A tyrosine on an exposed strand of the target, a DUF1444 family protein from Bacteroidota, meets the starting minibinder twice: its backbone pairs with a binder strand, and its side chain lies against a binder helix. All structures and binding outcomes here are computed predictions, not experimental measurements.

Target sequence: MGLFKKLFGKSEAAPALTPIEKDKVLVYPMIKDARWRGTSRVVHYPFVTNGDSLELTIVFAQDAGDNFEYIMPADLENEAVKENFNKWKQNIDNYPFEIERSQTLDNRVIFASGNDHSSEKILSAAFLAEACKALNTDRIIISAPRRRCLMITSYHEDFPMLENFFYFHFVAFREEDYGNEVITEMVFVADANKVEYAVPLGFRMNLYEKDGQRKLVYSTMDELFDEKGQVNFQKIIEKNKIQVTLPPQLS

Starting binder sequence: LKQIIEITKKDGEIDVIFESEGGEIDDDVFKESVEDFIEKYEEEDPEKIRAFLNKLLDIHRNF

Backbone model:
């Protein structure tokens, strides 16, 4: 079974919206690039801010058939809608997922696939604890490059495993054939309780083959590799890490 | 047998493109390209650069 088909599933369609019952349809968090044009109009929390630059936000959405409707500040003036909205943390905690191990990566990478809010499971402490337990580790690196794409490995993995993990991260980030919305090229570092850091990687790699031609495209800052030519992921994390902010619990 | 080896640097960022049929990059062409890069950009740690570029060559060949 191909990893990418499991991660990407179906492309989203964009048909006409139908009205929804905002006081009854479940509200889920969604991690968005802060440059998304809806950011200024919707209820949102900062998630990752690099200096004065807001990079990622958390917004809140309800399924409206083939699209999402986002919670606006005006919606929260209705008490029934506000009470429903306040359940968003419980909703993401209860959101169904399956942890699957990658046999290609020697069962040292797990993924949660196929569901619209799978990437937002990183906001659930219960999920993070389960992921750490599945990988037998106290700290994890998280790839959530696109909607419905979530891949996780141990922070303590060796260089060859981390190199492969980042290869798949970049492949998923650039995969346009299935139409999944881009979230971020950054990765995250978490323990069993919460995401602690977002990490801009400072390098990029693509390796692909077409018509018998094999092509590597690689870019990096020269200070990010060592005397053996290996990328030092600890140095990247320490140099580039950005402490995240998390929304307060509202319900 | 067509191959492309491009190694450039701008503002501390090293950009590498290796392209060949089936990963067949000629060792002498690769070595010359690496040494030309080291000389052109006056790299202060040539052994680190060689190690890095050889690692990328291994990735390209064994993918």
């Amino acid at each position: 079974m191909g990893l990418f088909k499991k991660l990407f599933g179906k492309s989203e369609a964009a048909p006409a919206l139908t009205p929804i019952e905002k006081d009854k349809v479940l509200v889920y968090p969604m991690i968005k690039d802060a440059r998304w044009r809806g950011t200024s109009r919707v209820v949102h929390y900062p998630f990752v801010t690099n200096g004065d630059s807001l990079e990622l936000t958390i917004v809140f959405a309800q399924d409206a058939g083939d699209n999402f409707e986002y919670i606006m500040p005006a919606d929260l003036e209705n008490e029934a809608v506000k009470e429903n909205f306040n359940k968003w943390k419980q909703n993401i905690d209860n959101y169904p997922f399956e942890i699957e191990r990658s046999q290609t990566l020697d069962n040292r990478v797990i993924f949660a696939s196929g569901n619209d809010h799978s990437s937002e499971k990183i906001l659930s402490a219960a999920f993070l604890a389960e992921a750490c337990k599945a990988l037998n580790t106290d700290r994890i690196i998280i790839s959530a490059p696109r909607r419905r794409c979530l891949m996780i490995t141990s922070y303590h993995e060796d260089f060859p495993m981390l190199e492969n993990f980042f290869y798949f991260h970049f492949v998923a980030f650039r995969e346009e054939d299935y139409g999944n919305e881009v979230i971020t090229e950054m990765v995250f570092v978490a323990d069993a309780n919460k995401v602690e850091y977002a990490v801009p990687l400072g390098f990029r790699m693509n390796l692909y083959e077409k018509d018998g031609q094999r092509k590597l495209v690689y870019s990096t800052m020269d200070e990010l590799f060592d005397e053996k030519g290996q990328v030092n992921f600890q140095k990247i994390i320490e140099k580039n890490k950005i402490q995240v902010t998390l929304p307060p619990q509202l319900s | 047998l067509k191959q492309i080896i491009e190694i450039t640097k701008k503002d501390g960022e090293i950009d590498v493109i290796f392209e060949s049929e089936g990963g067949e990059i000629d060792d002498d062409v690769f070595k010359e390209s690496v040494e030309d890069f080291i000389e052109k950009y006056e790299e202060e740690d040539p052994e680190k650069i060689r190690a890095f570029l050889n690692k990328l060559l291994d990735i390209h060949r064994n993918f």

The 63-residue binder runs its second strand along target residues Arg214 to Thr220, and its second helix covers the neighboring surface, from Phe225 to Phe159 and Leu207. Residues numbered above 63 always belong to the target. Each design is compared with the baseline, the best design up to that point.

If p.Ile17Leu and p.Lys48Asn are tested together, the design should come out far behind the baseline. Binder Ile17 only grazes the target strand, whereas Lys48, on the helix, hydrogen-bonds to the backbone of target Asp222 and lies along Phe225, Asp226 and Glu227. The variant has no reliable bound model. A short, neutral asparagine plausibly suits this acidic loop less well, although the two swaps are not separated.

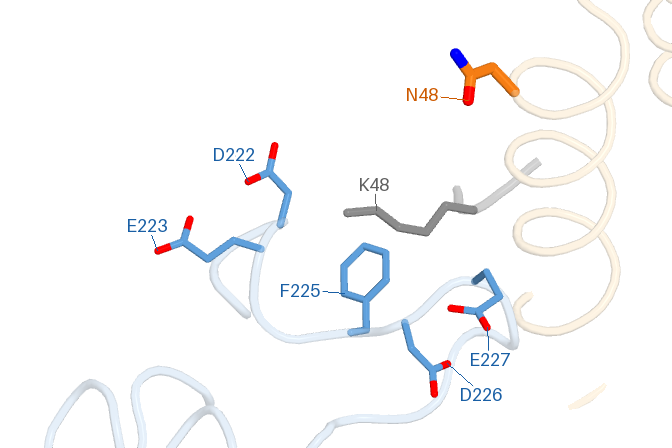
The p.Lys48Asn swap is overlaid on the baseline pose, with the old side chain in gray, the new one in orange, and target residues including Asp222, Phe225 and Asp226 in blue. Only one of the repeated predictions is pictured each time, with dashes for its possible hydrogen bonds; the text goes by what most predictions agree on, which may be fewer bonds.

Engagement of the target by the design with p.Phe18Trp and p.Ser20Tyr is predicted to wane sharply. In the baseline, these strand positions make backbone hydrogen bonds to target Leu216 and Arg214, respectively, and Phe18 also rests against Leu216. The variant cannot be placed with confidence; either larger ring may crowd the paired strands.

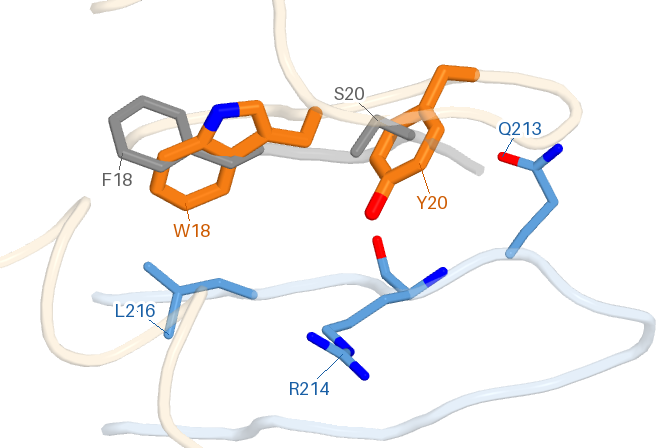
The p.Phe18Trp and p.Ser20Tyr swaps are overlaid on the baseline pose beside target Gln213, Arg214 and Leu216.

One would expect the p.His60Ser design to bind much more weakly than the baseline. Binder His60, near the end of the helix, hydrogen-bonds with target Arg214 and covers the stretch from there to Leu216. No convincing complex emerges with serine, which is probably too small to replace the ring's packing.

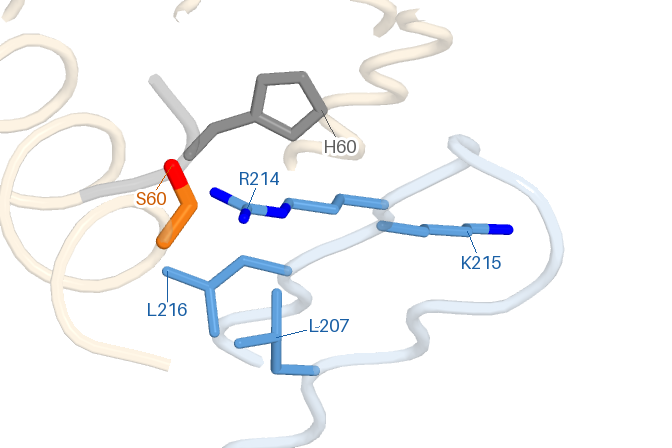
The p.His60Ser swap is shown with target Leu207, Arg214, Lys215 and Leu216.

Introducing p.Phe63Glu greatly decreases the binder's predicted affinity. The terminal Phe63 nestles against target Tyr167, Leu207 and Arg214. Glutamate brings a charge to this largely nonpolar patch, and the cost of shedding its water may explain why no dependable pose is found despite the nearby arginine.

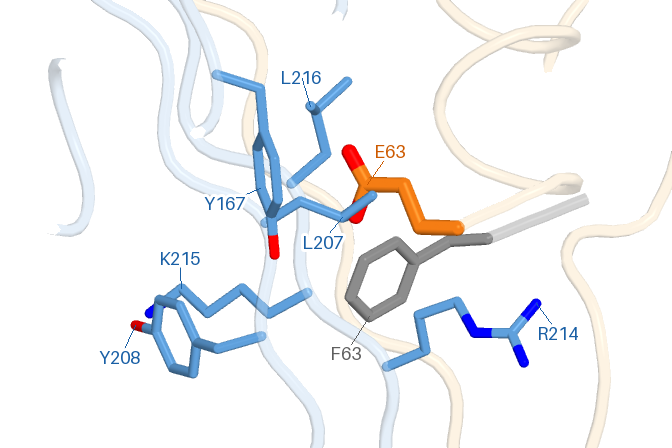
The p.Phe63Glu swap is overlaid on the baseline pose near target Tyr167, Leu207 and Arg214.

The design with p.Glu19Asn and p.Phe52Gly shows far poorer computed binding. Binder Glu19 lies against target Lys215, while Phe52 reaches from the helix to Tyr218, Thr220, Phe225 and Gly229. The variant's placement is uncertain. Glycine removes the aromatic packing and tends to destabilize helices, making it the likelier cause, but the strand swap may contribute.

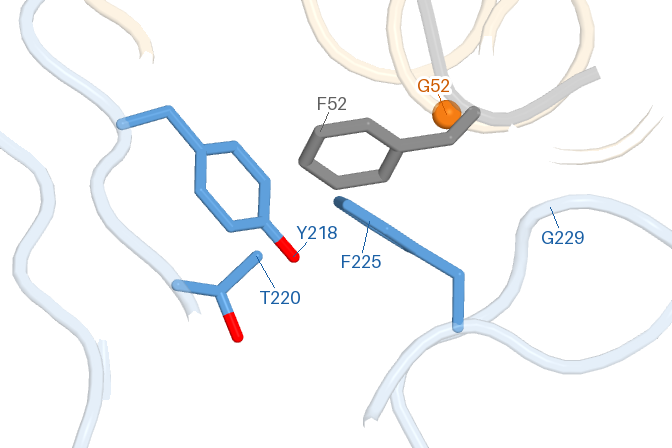
The p.Phe52Gly swap is shown among target Tyr218, Thr220, Phe225 and Gly229.

If p.Phe18Leu is tested, it should come out ahead of the baseline. Leucine keeps both the backbone hydrogen bond and the packing with target Leu216, while binder Gly22 and Lys48 lose hydrogen bonds to Gly212 and Asp222, respectively. The contacts do not explain the gain, though a smaller nonpolar side chain may fit more easily. The swap is carried forward.

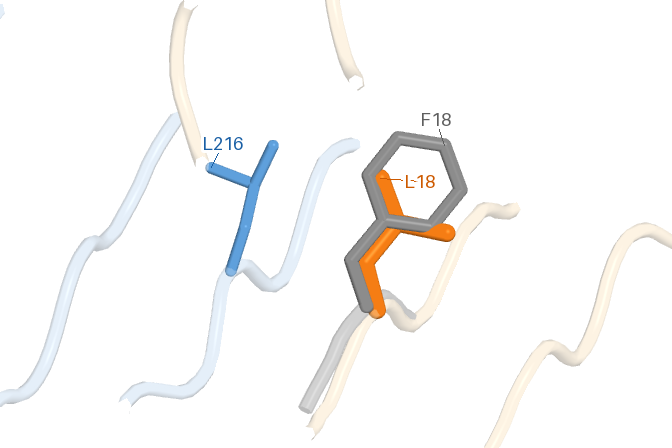
The p.Phe18Leu swap is shown against target Leu216.

With p.Ile59Gln and p.Phe63Tyr, modeled engagement of the target falls steeply. In the new baseline, Ile59 on the binder helix touches target Glu163 and Leu216, and Phe63 rests on Leu207. Both swaps add polar groups beside target leucines, which may be unfavorable, but the variant lacks a trustworthy pose and neither swap is isolated.

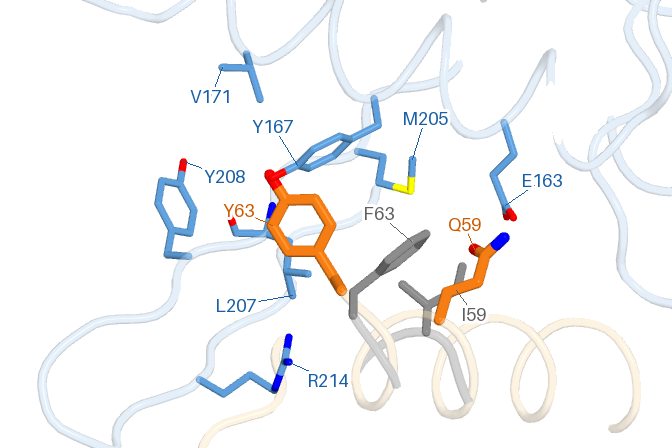
The p.Ile59Gln and p.Phe63Tyr swaps are overlaid on the baseline pose near target Glu163, Tyr167, Met205 and Leu207.

One would expect the design with p.Ile14Phe and p.Lys55Thr to bind far less tightly than the baseline. Binder Ile14 pairs with the backbone of target Thr220 and fits against Asp222 and Phe225; Lys55, on the helix, leans on Phe159 and forms a salt bridge with Glu163. No clear bound arrangement remains. Phenylalanine may overfill the first site, threonine may fall short of Glu163, or both.

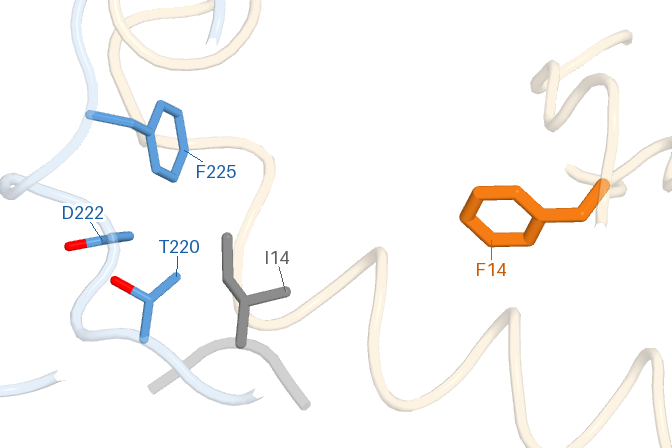
The p.Ile14Phe swap is overlaid on the baseline pose beside target Thr220, Asp222 and Phe225.

Introducing p.Lys55Leu alone sharply decreases predicted affinity. Leucine could in principle pack against target Phe159, but it cannot replace the salt bridge to Glu163, and no reliable complex is obtained. This suggests that binder position 55 needs a polar group as well as a packing surface.

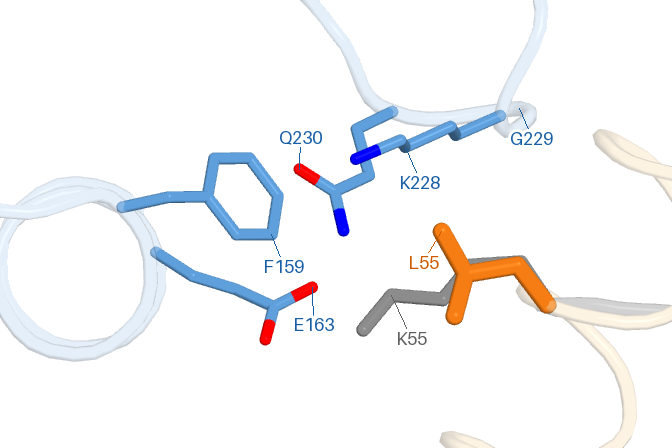
The p.Lys55Leu swap is overlaid on the baseline pose near target Phe159, Glu163 and Gln230.

The design with p.Leu18Arg and p.Ala51Lys shows much poorer predicted binding. One swap puts a charge where binder Leu18 meets the nonpolar target Leu216; the other puts a lysine on the helix where Ala51 touches the like-charged target Lys228. Either could account for the lack of a well-defined pose.

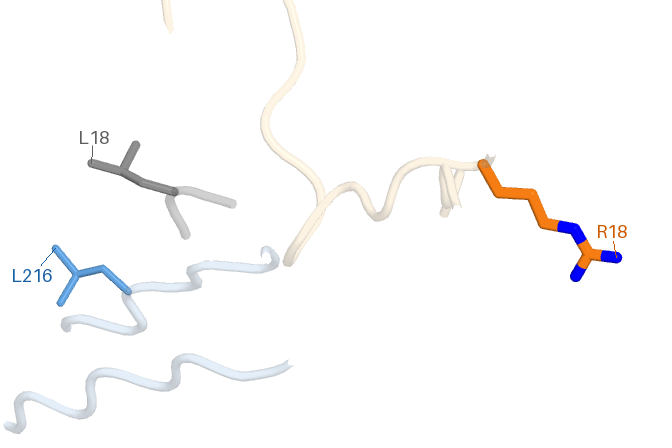
The p.Leu18Arg swap is overlaid on the baseline pose against target Leu216.

If p.Glu13Trp and p.His60Phe are tested together, the design should finish ahead of the baseline. On the binder strand, Trp13 keeps the glutamate's contacts with target Ser219 and Met221 and adds Gly202 and Thr220. Phe60 gives up a side-chain hydrogen bond but still covers Arg214 to Leu216, which, with the serine result, suggests that the ring matters more than its polarity.

Elsewhere, binder Gly22 regains its bond to target Gly212 and Glu43 no longer sits close to the like-charged Asp222, although Ile59 loses contact with Leu216 and Phe63 its bond to Arg214. Broader packing may underlie the gain, but neither swap can be credited alone. Both enter the baseline.

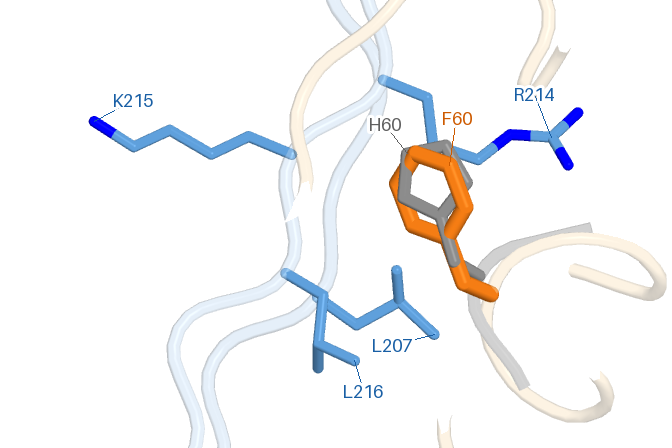
The p.His60Phe swap is shown with target Leu207, Arg214, Lys215 and Leu216.

Engagement by the design with p.Glu21Pro and p.Phe63Gly is predicted to weaken greatly. Pro21, at the end of the binder strand, sits more closely against target Gln213 than glutamate does. Gly63, however, only brushes Leu207 and Arg214, where phenylalanine packs against both as well as Tyr167, Tyr208 and Glu209. Losing the ring is a likely cause, though proline may also strain the strand.

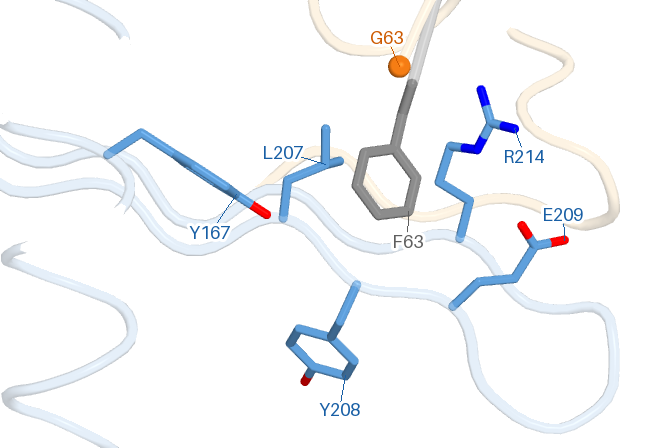
The p.Phe63Gly swap is shown near target Tyr167, Leu207, Tyr208, Glu209 and Arg214.

Introducing p.Ile49Thr and p.Lys55His into the helix increases the binder's predicted affinity. Thr49 retains little of the isoleucine's contact with target Phe225. Lys55 lies against Gly229 and Gln230 in this baseline, whereas His55 rests on Phe159 and hydrogen-bonds to Glu163. Binder Ile59 also gains contacts with Glu163, Met205 and Leu216, while Phe63 leaves Leu207 and Tyr208. A compact polar ring seems to suit the adjacent aromatic and acidic residues, although its effect is not isolated. Both swaps are carried forward.

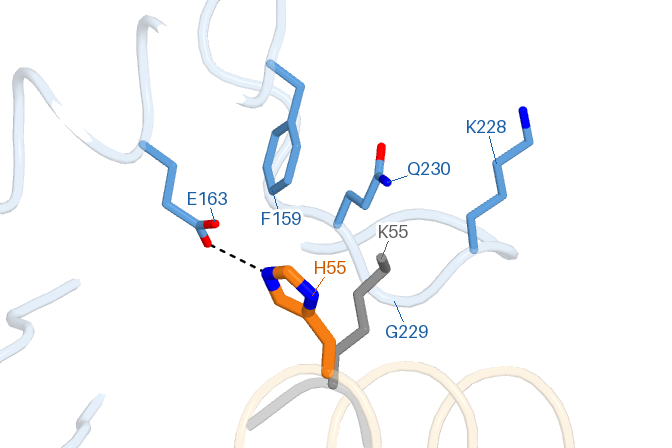
The p.Lys55His swap is shown with target Phe159, Glu163, Gly229 and Gln230.

The p.Lys9His design shows essentially unchanged computed binding. On the binder's first strand, a salt bridge to target Asp222 becomes a hydrogen bond, and packing against that residue persists. One polar contact apparently substitutes for the other, and the baseline keeps Lys9.

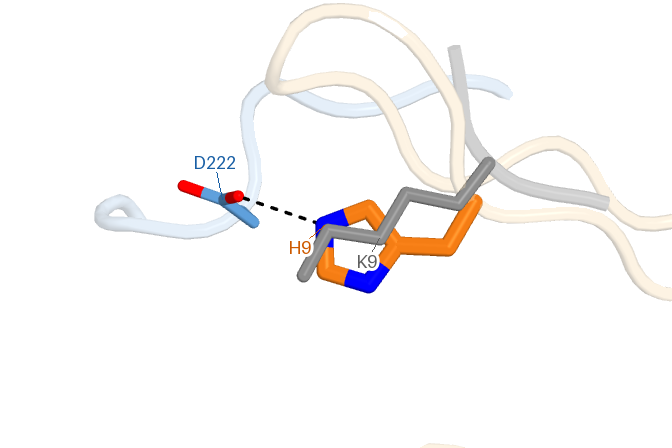
The p.Lys9His swap is shown beside target Asp222.

If p.His55Trp is tested, it should fall far behind the baseline. Tryptophan still touches target Phe159 and adds Tyr218 and Gln230, but the hydrogen bond to Glu163 disappears, and binder Ile59 loses its packing against Glu163, Met205 and Leu216. The larger ring appears to upset the seating of the helix, and contacts gained elsewhere do not compensate.

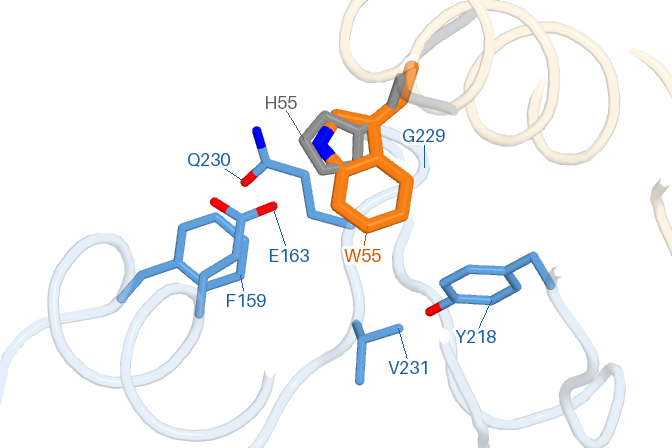
The p.His55Trp swap is shown among target Phe159, Glu163, Tyr218 and Gln230.

Engagement of the target by the p.Leu18Lys design is expected to drop steeply. Binder Leu18 lies against target Leu216, and with lysine there no credible complex is modeled. This single swap supports what the arginine design suggests: a positive charge is poorly tolerated at this nonpolar contact.

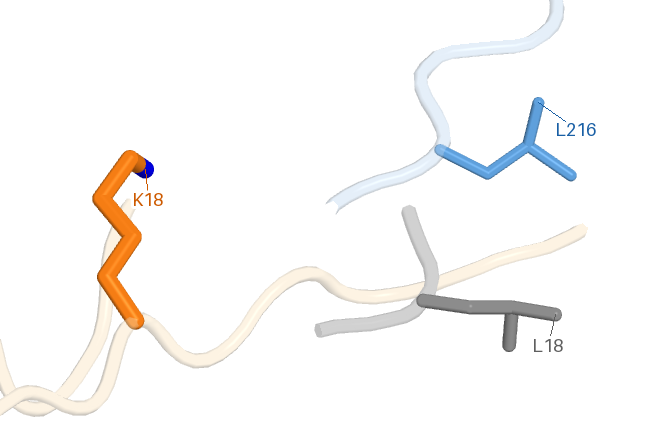
The p.Leu18Lys swap is overlaid on the baseline pose against target Leu216.

The best design overall carries p.Glu13Trp, p.Phe18Leu, p.Ile49Thr, p.Lys55His and p.His60Phe. Its interface is modeled with confidence, and it is predicted to bind far better than the start.

Final binder sequence: LKQIIEITKKDGWIDVILESEGGEIDDDVFKESVEDFIEKYEEEDPEKTRAFLNHLLDIFRNF

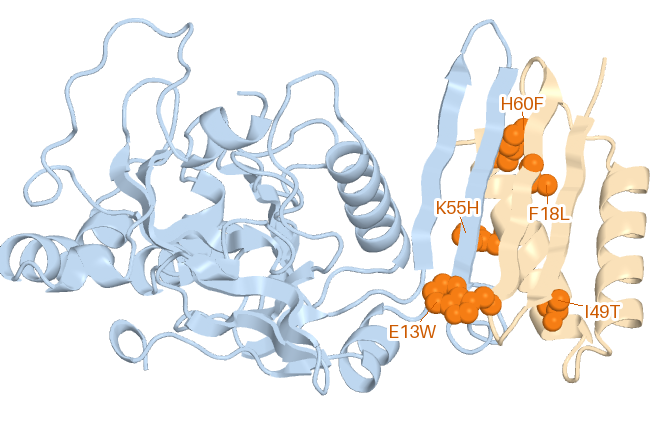
The final complex is shown with the target in pale blue, the binder in pale orange, and the side chains that differ from the start as orange spheres.

Against this target, the predictions favor a binder strand and flanking loops whose even positions from 12 to 22 pair with the target backbone from Asp222 to Gly212. Along that strand, they favor a medium-sized nonpolar side chain at 18, facing Leu216, and accommodate a broad aromatic one at 13. Either lysine or histidine serves at position 9 beside Asp222.

On the helix and tail, they favor a side chain at 55 that can both pack against target Phe159 and bond to Glu163, a ring at 60 over Arg214 to Leu216, and phenylalanine at 63 near Tyr167. Binder Ile14, Lys48, Phe52 and Ile59 also carry the modeled interface and appear worth keeping, although each is changed only alongside another swap. The predictions disfavor a positive charge at 18, a purely nonpolar or oversized side chain at 55, a small one at 60, and a negative charge at 63; less certainly, they also disfavor glycine in place of the rings at 52 and 63.